# A minibinder for a protein-glutamate methylesterase

The target was a protein-glutamate methylesterase from Sphingobacteriaceae, possibly a single domain of the enzyme. Its site was a glutamate- and aspartate-rich surface where a helix lay beside strands and loops.

Target sequence: MKKGNKILLLGGSAGGFGVILNLLKSIPKNFPIPIVVIVHRNPKFESNFEYVLKNTFAIQIKSAEDKETIEGGKVYFAPPGYHLLIEPDFKLALDNSEPVQFSRPSIDVTMESASEVYQENCIAILFSGANQDGAKGLLAIKNNGGISIVQHPDSAEVATMPQAAIDINAQHHIYTTEEIVKYIHQLN

Starting 64-residue binder: MTEAYQRGMLRWIRRKLAESPSEISVSVERRDGETIVHYRYGGRERKVTVPPSLMDELRAVLRR

Backbone model:
């Protein structure tokens, strides 16, 4: 990965994983932009992540590791129990200094670090979910010149998360699921 | 700005100073009761705000 290259962040919780999974099934092996996925840790997510590992995807999907270099052609899932940070030398970092009594991973945390590092090259999409995590991080991306997209609340199983971002004007775009798929394919 | 992000960045700055000090420059600004760490790396200038709860972390960064 080189400086100035883009990064794509996909964040969600309740009802978001299925949409993200279907999106990832359509992504080609040589997709040039690294993808980072942040979904909240709940019983349904743990089951769904095991399912992701069993499925065949063209693009490589892996659990993010501490201190690894971010590369295109890969999808990195934030692991449970840690915050996932993007570091200025384009490496991933796992933060385990806090007790696990708040959401870990947090969509806001990863978005804030990605925004600071990638700035105008940061692209983030916030999907269906049950709380406000991700709204402030998405706003930070918008304010630093990145592209911020929110799943249309009418197309979200749980609209709380996308609506929270819209309520603070964090988004550049409100896209349906189909529009998100089209947008991502045009990033090739 | 979340405290987890702030802590993570301070730890990265400390590590980079220890491992590759010629690649990073760091300065501290106190403005309007806030503490702001400015750093330059890879030809880019960035900053991170340091809340009172992370002053021990900042002190570790500056211990050189």
């Amino acid at each position: 990965m080189k400086k100035g290259n883009k990064i794509l962040l996909l964040g969600g919780s309740a009802g978001g994983f299925g949409v993200i999974l279907n999106l990832l099934k359509s992504i080609p092996k040589n997709f040039p932009i690294p993808i980072v996925v942040i979904v909240h840790r709940n019983p349904k997510f743990e089951s769904n992540f095991e399912y992701v590992l069993k499925n065949t995807f063209a693009i490589q999907i892996k659990s993010a590791e501490d201190k690894e270099t971010i590369e295109g052609g890969k999808v990195y899932f934030a692991p449970p129990g840690y915050h996932l940070l993007i570091e200025p030398d384009f490496k991933l970092a796992l933060d385990n200094s806090e007790p696990v009594q708040f959401s870990r991973p947090s969509i806001d945390v990863t978005m804030e670090s990605a925004s600071e590092v990638y700035q105008e090259n940061c692209i983030a999409i916030l999907f269906s979910g049950a709380n406000q995590d991700g709204a402030k991080g998405l706003l930070a991306i918008k304010n630093n010149g990145g592209i911020s997209i929110v799943q249309h609340p009418d197309s979200a199983e749980v609209a709380t998360m996308p609506q929270a971002a819209i309520d603070i004007n964090a988004q550049h775009h409100i896209y349906t699921t189909e529009e998100i798929v089209k947008y991502i394919h045009q990033l090739n | 700005m979340t405290e987890a992000y702030q802590r993570g960045m301070l730890r990265w700055i400390r590590r980079k100073l220890a491992e590759s000090p010629s690649e990073i420059s760091v300065s501290v600004e106190r403005r309007d009761g806030e503490t702001i760490v400015h750093y330059r790396y890879g030809g880019r200038e960035r900053k991170v705000t340091v809340p009172p709860s992370l002053m021990d972390e900042l002190r570790a960064v500056l211990r050189r």

All structures were computed, and every verdict on binding was a prediction drawn from them, not a measurement.

The binder's N-terminus and first helix met target helix residues V109, E112, S113 and E116. That binder helix and a binder strand also reached the target's E87–P88–D89 segment. Each variant was compared with the parent sequence, the best design up to that point.

## Around target P88 and E116

Variant 1 carried Y41F, at a binder strand tyrosine that rested against target P88 and D89. The modelled interface was essentially unchanged, and the parent sequence stayed. Phenylalanine made the same contacts, suggesting that the hydroxyl added little.

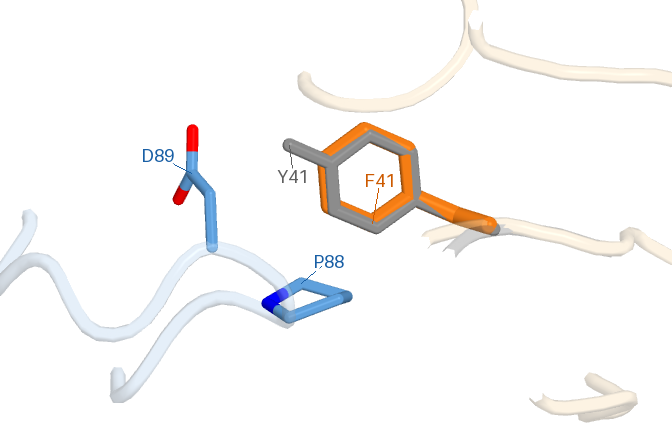
Y41F beside target P88 and D89, with the old side chain gray, the new one orange and target residues blue. The close-ups each come from a single predicted structure, whose polar contacts are dashed; the description keeps to bonds found in a majority of the models.

Variant 2, M9R, replaced a methionine in the binder's first helix that touched target P88. The modelled interface improved, and the substitution was carried forward. Arginine kept that contact, hydrogen-bonded to the backbone of target I86 and lay against E116 in a salt bridge. Binder Y5 and Y39 also gained hydrogen bonds to target E116, as did binder R44 to target Q119. A long, positive side chain probably suited the gap between strand backbone and acidic helix.

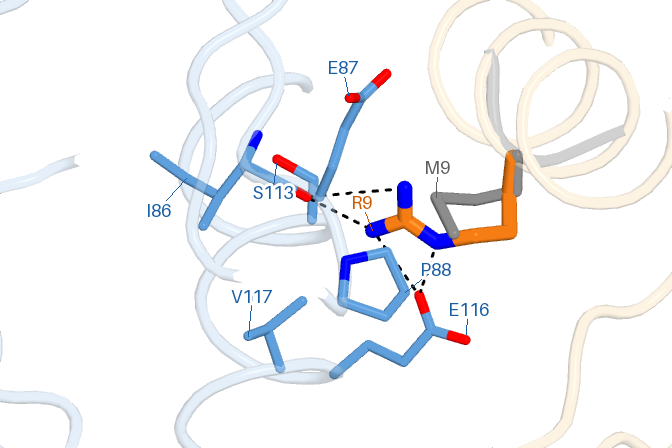
M9R among target I86, P88, S113 and E116.

In variant 3, Y5Q removed a ring from the same helix that lay across target E112, S113 and E116 and hydrogen-bonded to E116. The modelled interface deteriorated sharply. Glutamine still met E112 and S113 but lost E116, and it probably could not replace the ring's broad face.

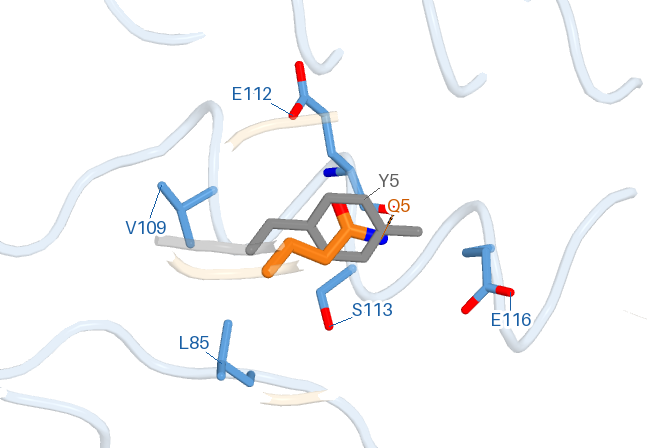
Y5Q with target E112, S113 and E116.

Binder strand residue R46, which touched target E116 and hydrogen-bonded to the backbone of E116 and V117, became glycine in variant 4 (R46G). The modelled interface held about level, and the parent sequence was retained. Glycine only grazed E116, but binder R44 and K47 formed new hydrogen bonds with target V117 and E116, respectively, perhaps compensating.

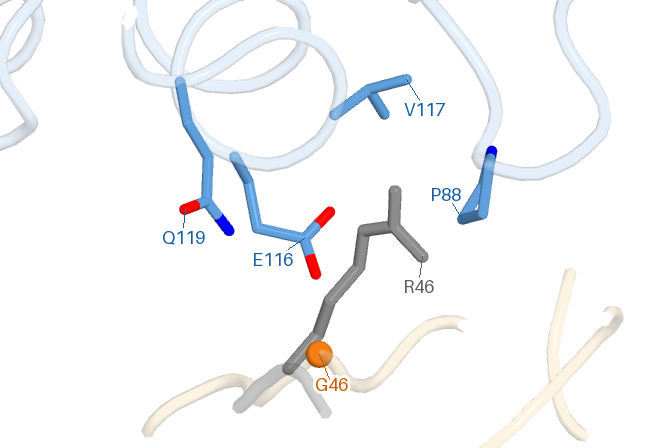
R46G near target P88, E116, V117 and Q119.

Variant 5 combined R9Q/Y39Q/Y41F/T49V. Binder R9 had linked target I86, P88 and E116; on the binder's strands, Y39 had met P88 and E116, Y41 had met P88 and D89, and T49 had lacked a lasting partner. A large deterioration of the modelled interface followed. Both glutamines merely brushed the target, while F41 kept its contacts and V49 stayed uninvolved. Lost bonds to E116 were a plausible cause, though this variant isolated no substitution.

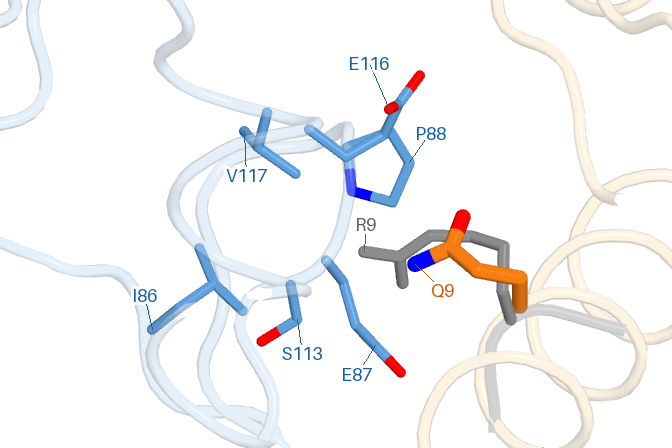
R9Q, from the combined variant, with target I86, P88 and E116.

Variant 6 applied R9Q alone to the arginine that bridged target I86 and E116. Again the modelled interface deteriorated greatly. Glutamine scarcely reached I86, P88 or E116, and binder Y5 and Y39 lost their hydrogen bonds to E116. Arginine's length and charge thus appeared to organize neighbouring contacts as well as its own.

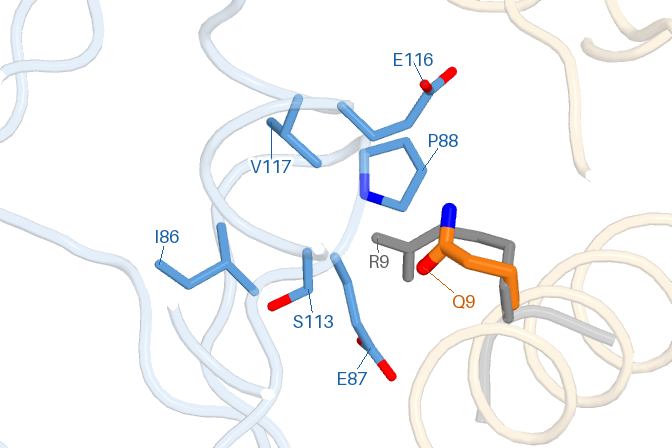
R9Q alone, with target I86, P88 and E116.

K47N, in variant 7, altered a binder strand lysine that only skimmed target E116. It made no appreciable difference to the modelled interface and was not kept. Asparagine was equally peripheral, so the position apparently contributed little.

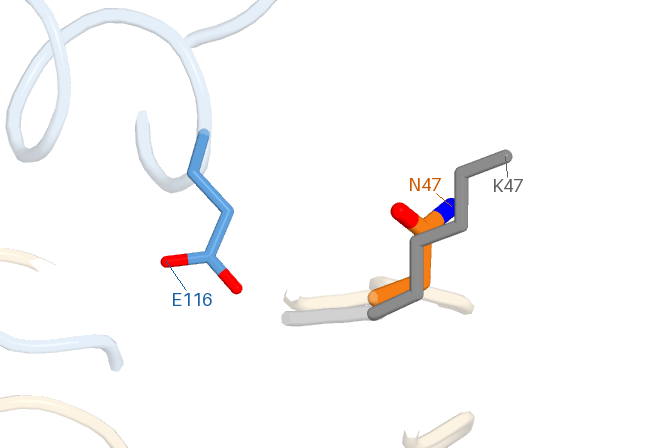
K47N beside target E116.

## Aromatic contacts with the helix and loop

Variant 8, Y5F, took the hydroxyl from the binder ring that covered target E112, S113 and E116 and hydrogen-bonded to E116. The modelled interface improved, making this the parent sequence. Phenylalanine preserved the packing without the hydrogen bond. Polar groups must shed water to enter an interface, and the tyrosine's bond may not have repaid that cost.

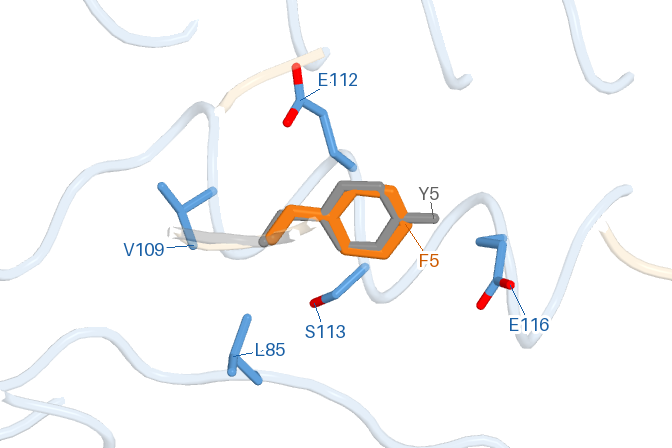
Y5F with target L85, V109, E112, S113 and E116.

Variant 9 placed Y41F in this parent sequence, where the tyrosine still leaned on target P88 and D89. The modelled interface remained much the same, and tyrosine stayed. Phenylalanine again reproduced the contacts, consistent with a dispensable hydroxyl.

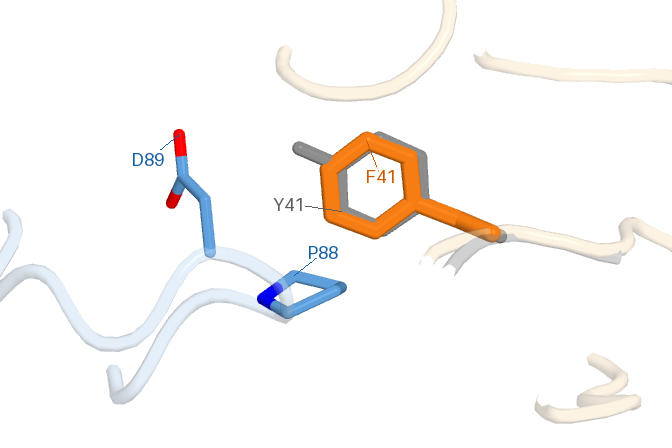
Y41F against target P88 and D89.

Variant 10 introduced F5Y/R9D/W12I/K16N along the binder's first helix. F5 had covered the target helix, R9 had paired with target E116, W12 had spanned target E87 to D89, and K16 had formed a salt bridge with D89. The modelled interface deteriorated severely. The binder could not be placed reliably, leaving its new contacts unknown. Aspartate near E116 may have been repelled, but the substitutions' effects could not be separated.

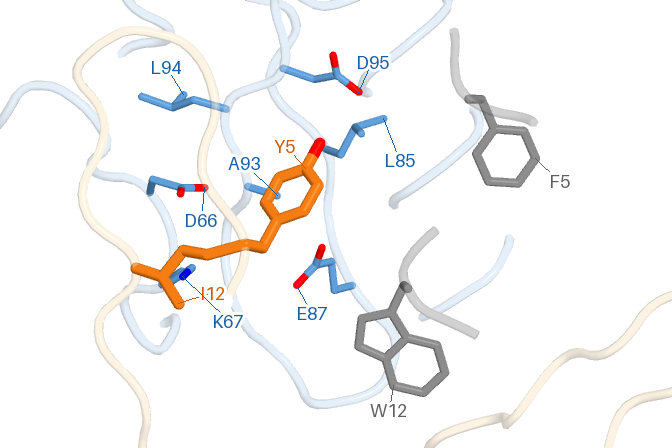
F5Y and W12I, with the variant laid onto the parent's pose and target residues including L85, E87 and D95 drawn.

## The binder's N-terminus and the target helix

Variant 11 comprised T2F/R14S/K47P/M55K. Binder loop residue T2 had touched target V109 and E112, hydrogen-bonding to E112 through both side chain and backbone. Binder K47 had grazed target E116, while helical R14 and M55 had made no persistent contact. The modelled interface improved, and the whole set entered the parent sequence.

F2 kept the backbone bond and settled against target D108, V109 and K136, while binder M1 gained contact with E112. S14, P47 and K55 had no steady partners. The ring's wider coverage offered a likely explanation, but T2F was never tested alone.

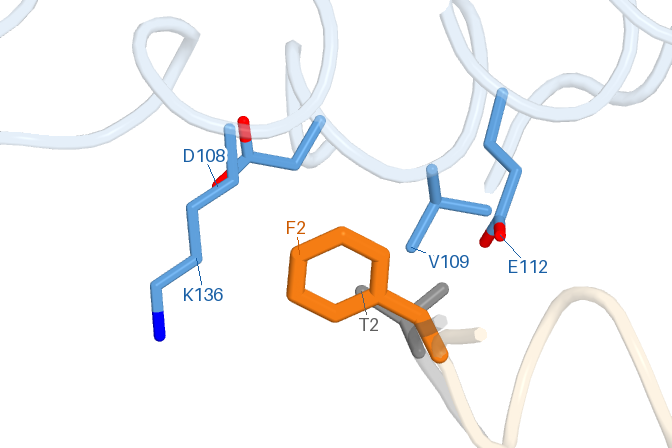
T2F among target D108, V109, E112 and K136.

In variant 12, F5Y added a hydroxyl to the binder ring lying over target E112, S113 and E116. The modelled interface deteriorated markedly. Tyrosine regained the hydrogen bond to E116, but binder R9 lost its packing against that residue, and binder R46 lost its bond to the target V117 backbone. The hydroxyl may have disturbed its neighbours, although the contacts did not fully explain so large a loss.

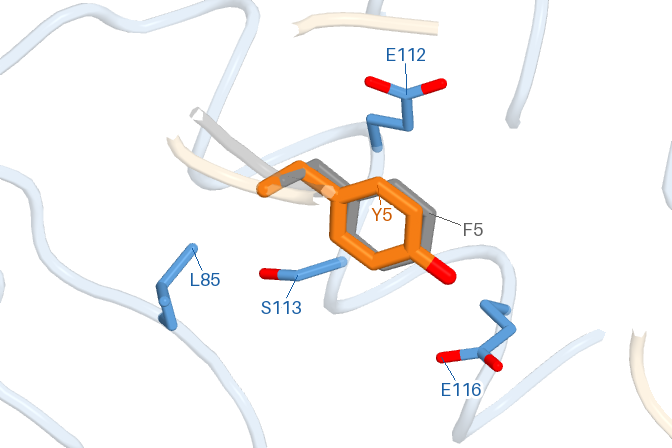
F5Y with target L85, E112, S113 and E116.

## Along the target's strands and loops

Variant 13 contained M1H/W12R/Y39K/Y41W. Binder M1 had touched target E112, while W12, Y39 and Y41 had surrounded target P88, with hydrogen bonds from W12 to D89 and from Y39 to E116. The result was a steep deterioration of the modelled interface. No dependable binding arrangement emerged. Dismantling the aromatic cluster may have cost more than added positive charge could recover, but no single substitution could be blamed.

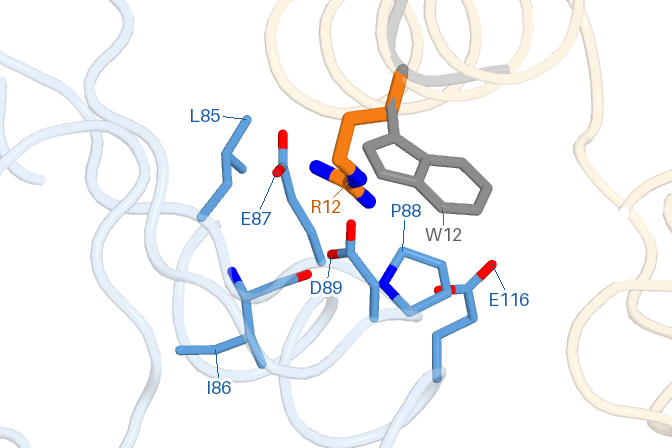
W12R, with the variant laid onto the parent's pose, near target E87, P88 and D89.

Variant 14, R9N, exchanged the binder arginine that engaged target I86, P88 and E116. The modelled interface deteriorated by a wide margin. Asparagine made no lasting contact, and binder F2 lost its backbone bond to target E112. Like glutamine, asparagine presumably lacked the reach and charge to bridge the site.

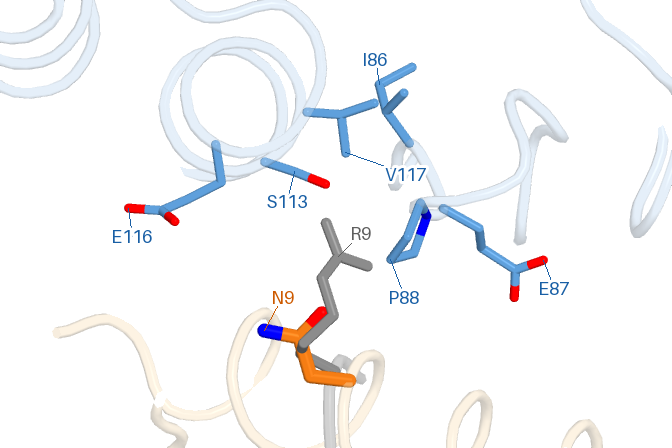
R9N with target I86, P88 and E116.

In variant 15, R11K changed a binder helix residue in glancing contact with target D95 and S97. The modelled interface was little affected, and the parent sequence stood. Lysine formed a salt bridge with D95, perhaps too exposed to water to add much.

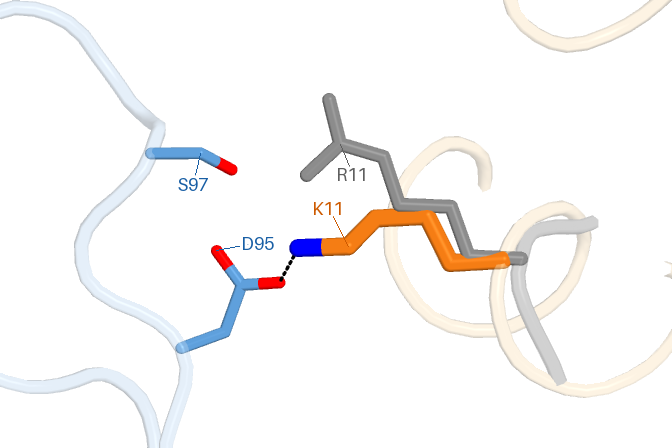
R11K beside target D95 and S97.

## The interface as a whole

The best design was variant 11, carrying T2F/Y5F/M9R/R14S/K47P/M55K relative to the start. Its modelled interface was greatly improved and confidently predicted.

Final sequence: MFEAFQRGRLRWISRKLAESPSEISVSVERRDGETIVHYRYGGRERPVTVPPSLKDELRAVLRR

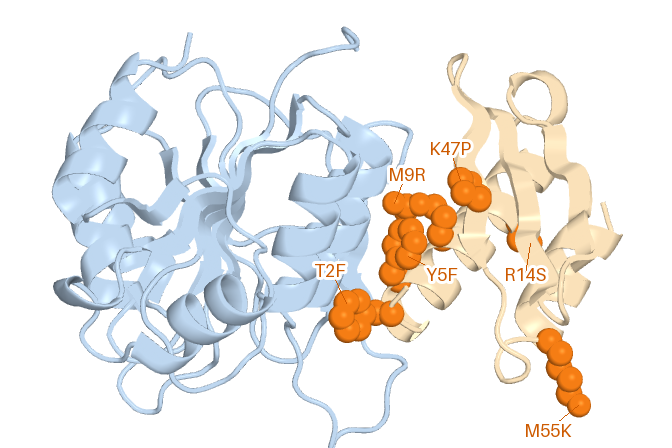
The final complex, with the target pale blue, the binder pale orange and side chains that differ from the start as orange spheres.

The predictions favored arginine at binder position 9, joining the target's I86 backbone to E116, and phenylalanine at position 5 against the target helix. With support only from combined substitutions, they also favored phenylalanine at position 2 near target V109 and retention of the aromatic cluster of W12, Y39 and Y41 around target P88. Binder R15 and K16 supplied salt bridges to target E87 and D89, though neither was tested alone. Positions 11, 41, 46 and 47 tolerated the single substitutions tried.

The predictions disfavored shorter, neutral side chains at position 9, and either loss of the ring or addition of a hydroxyl at position 5. An extra hydrogen bond or salt bridge did not by itself improve predicted binding. What this acidic site appeared to reward was a long, well-placed positive side chain flanked by aromatic packing.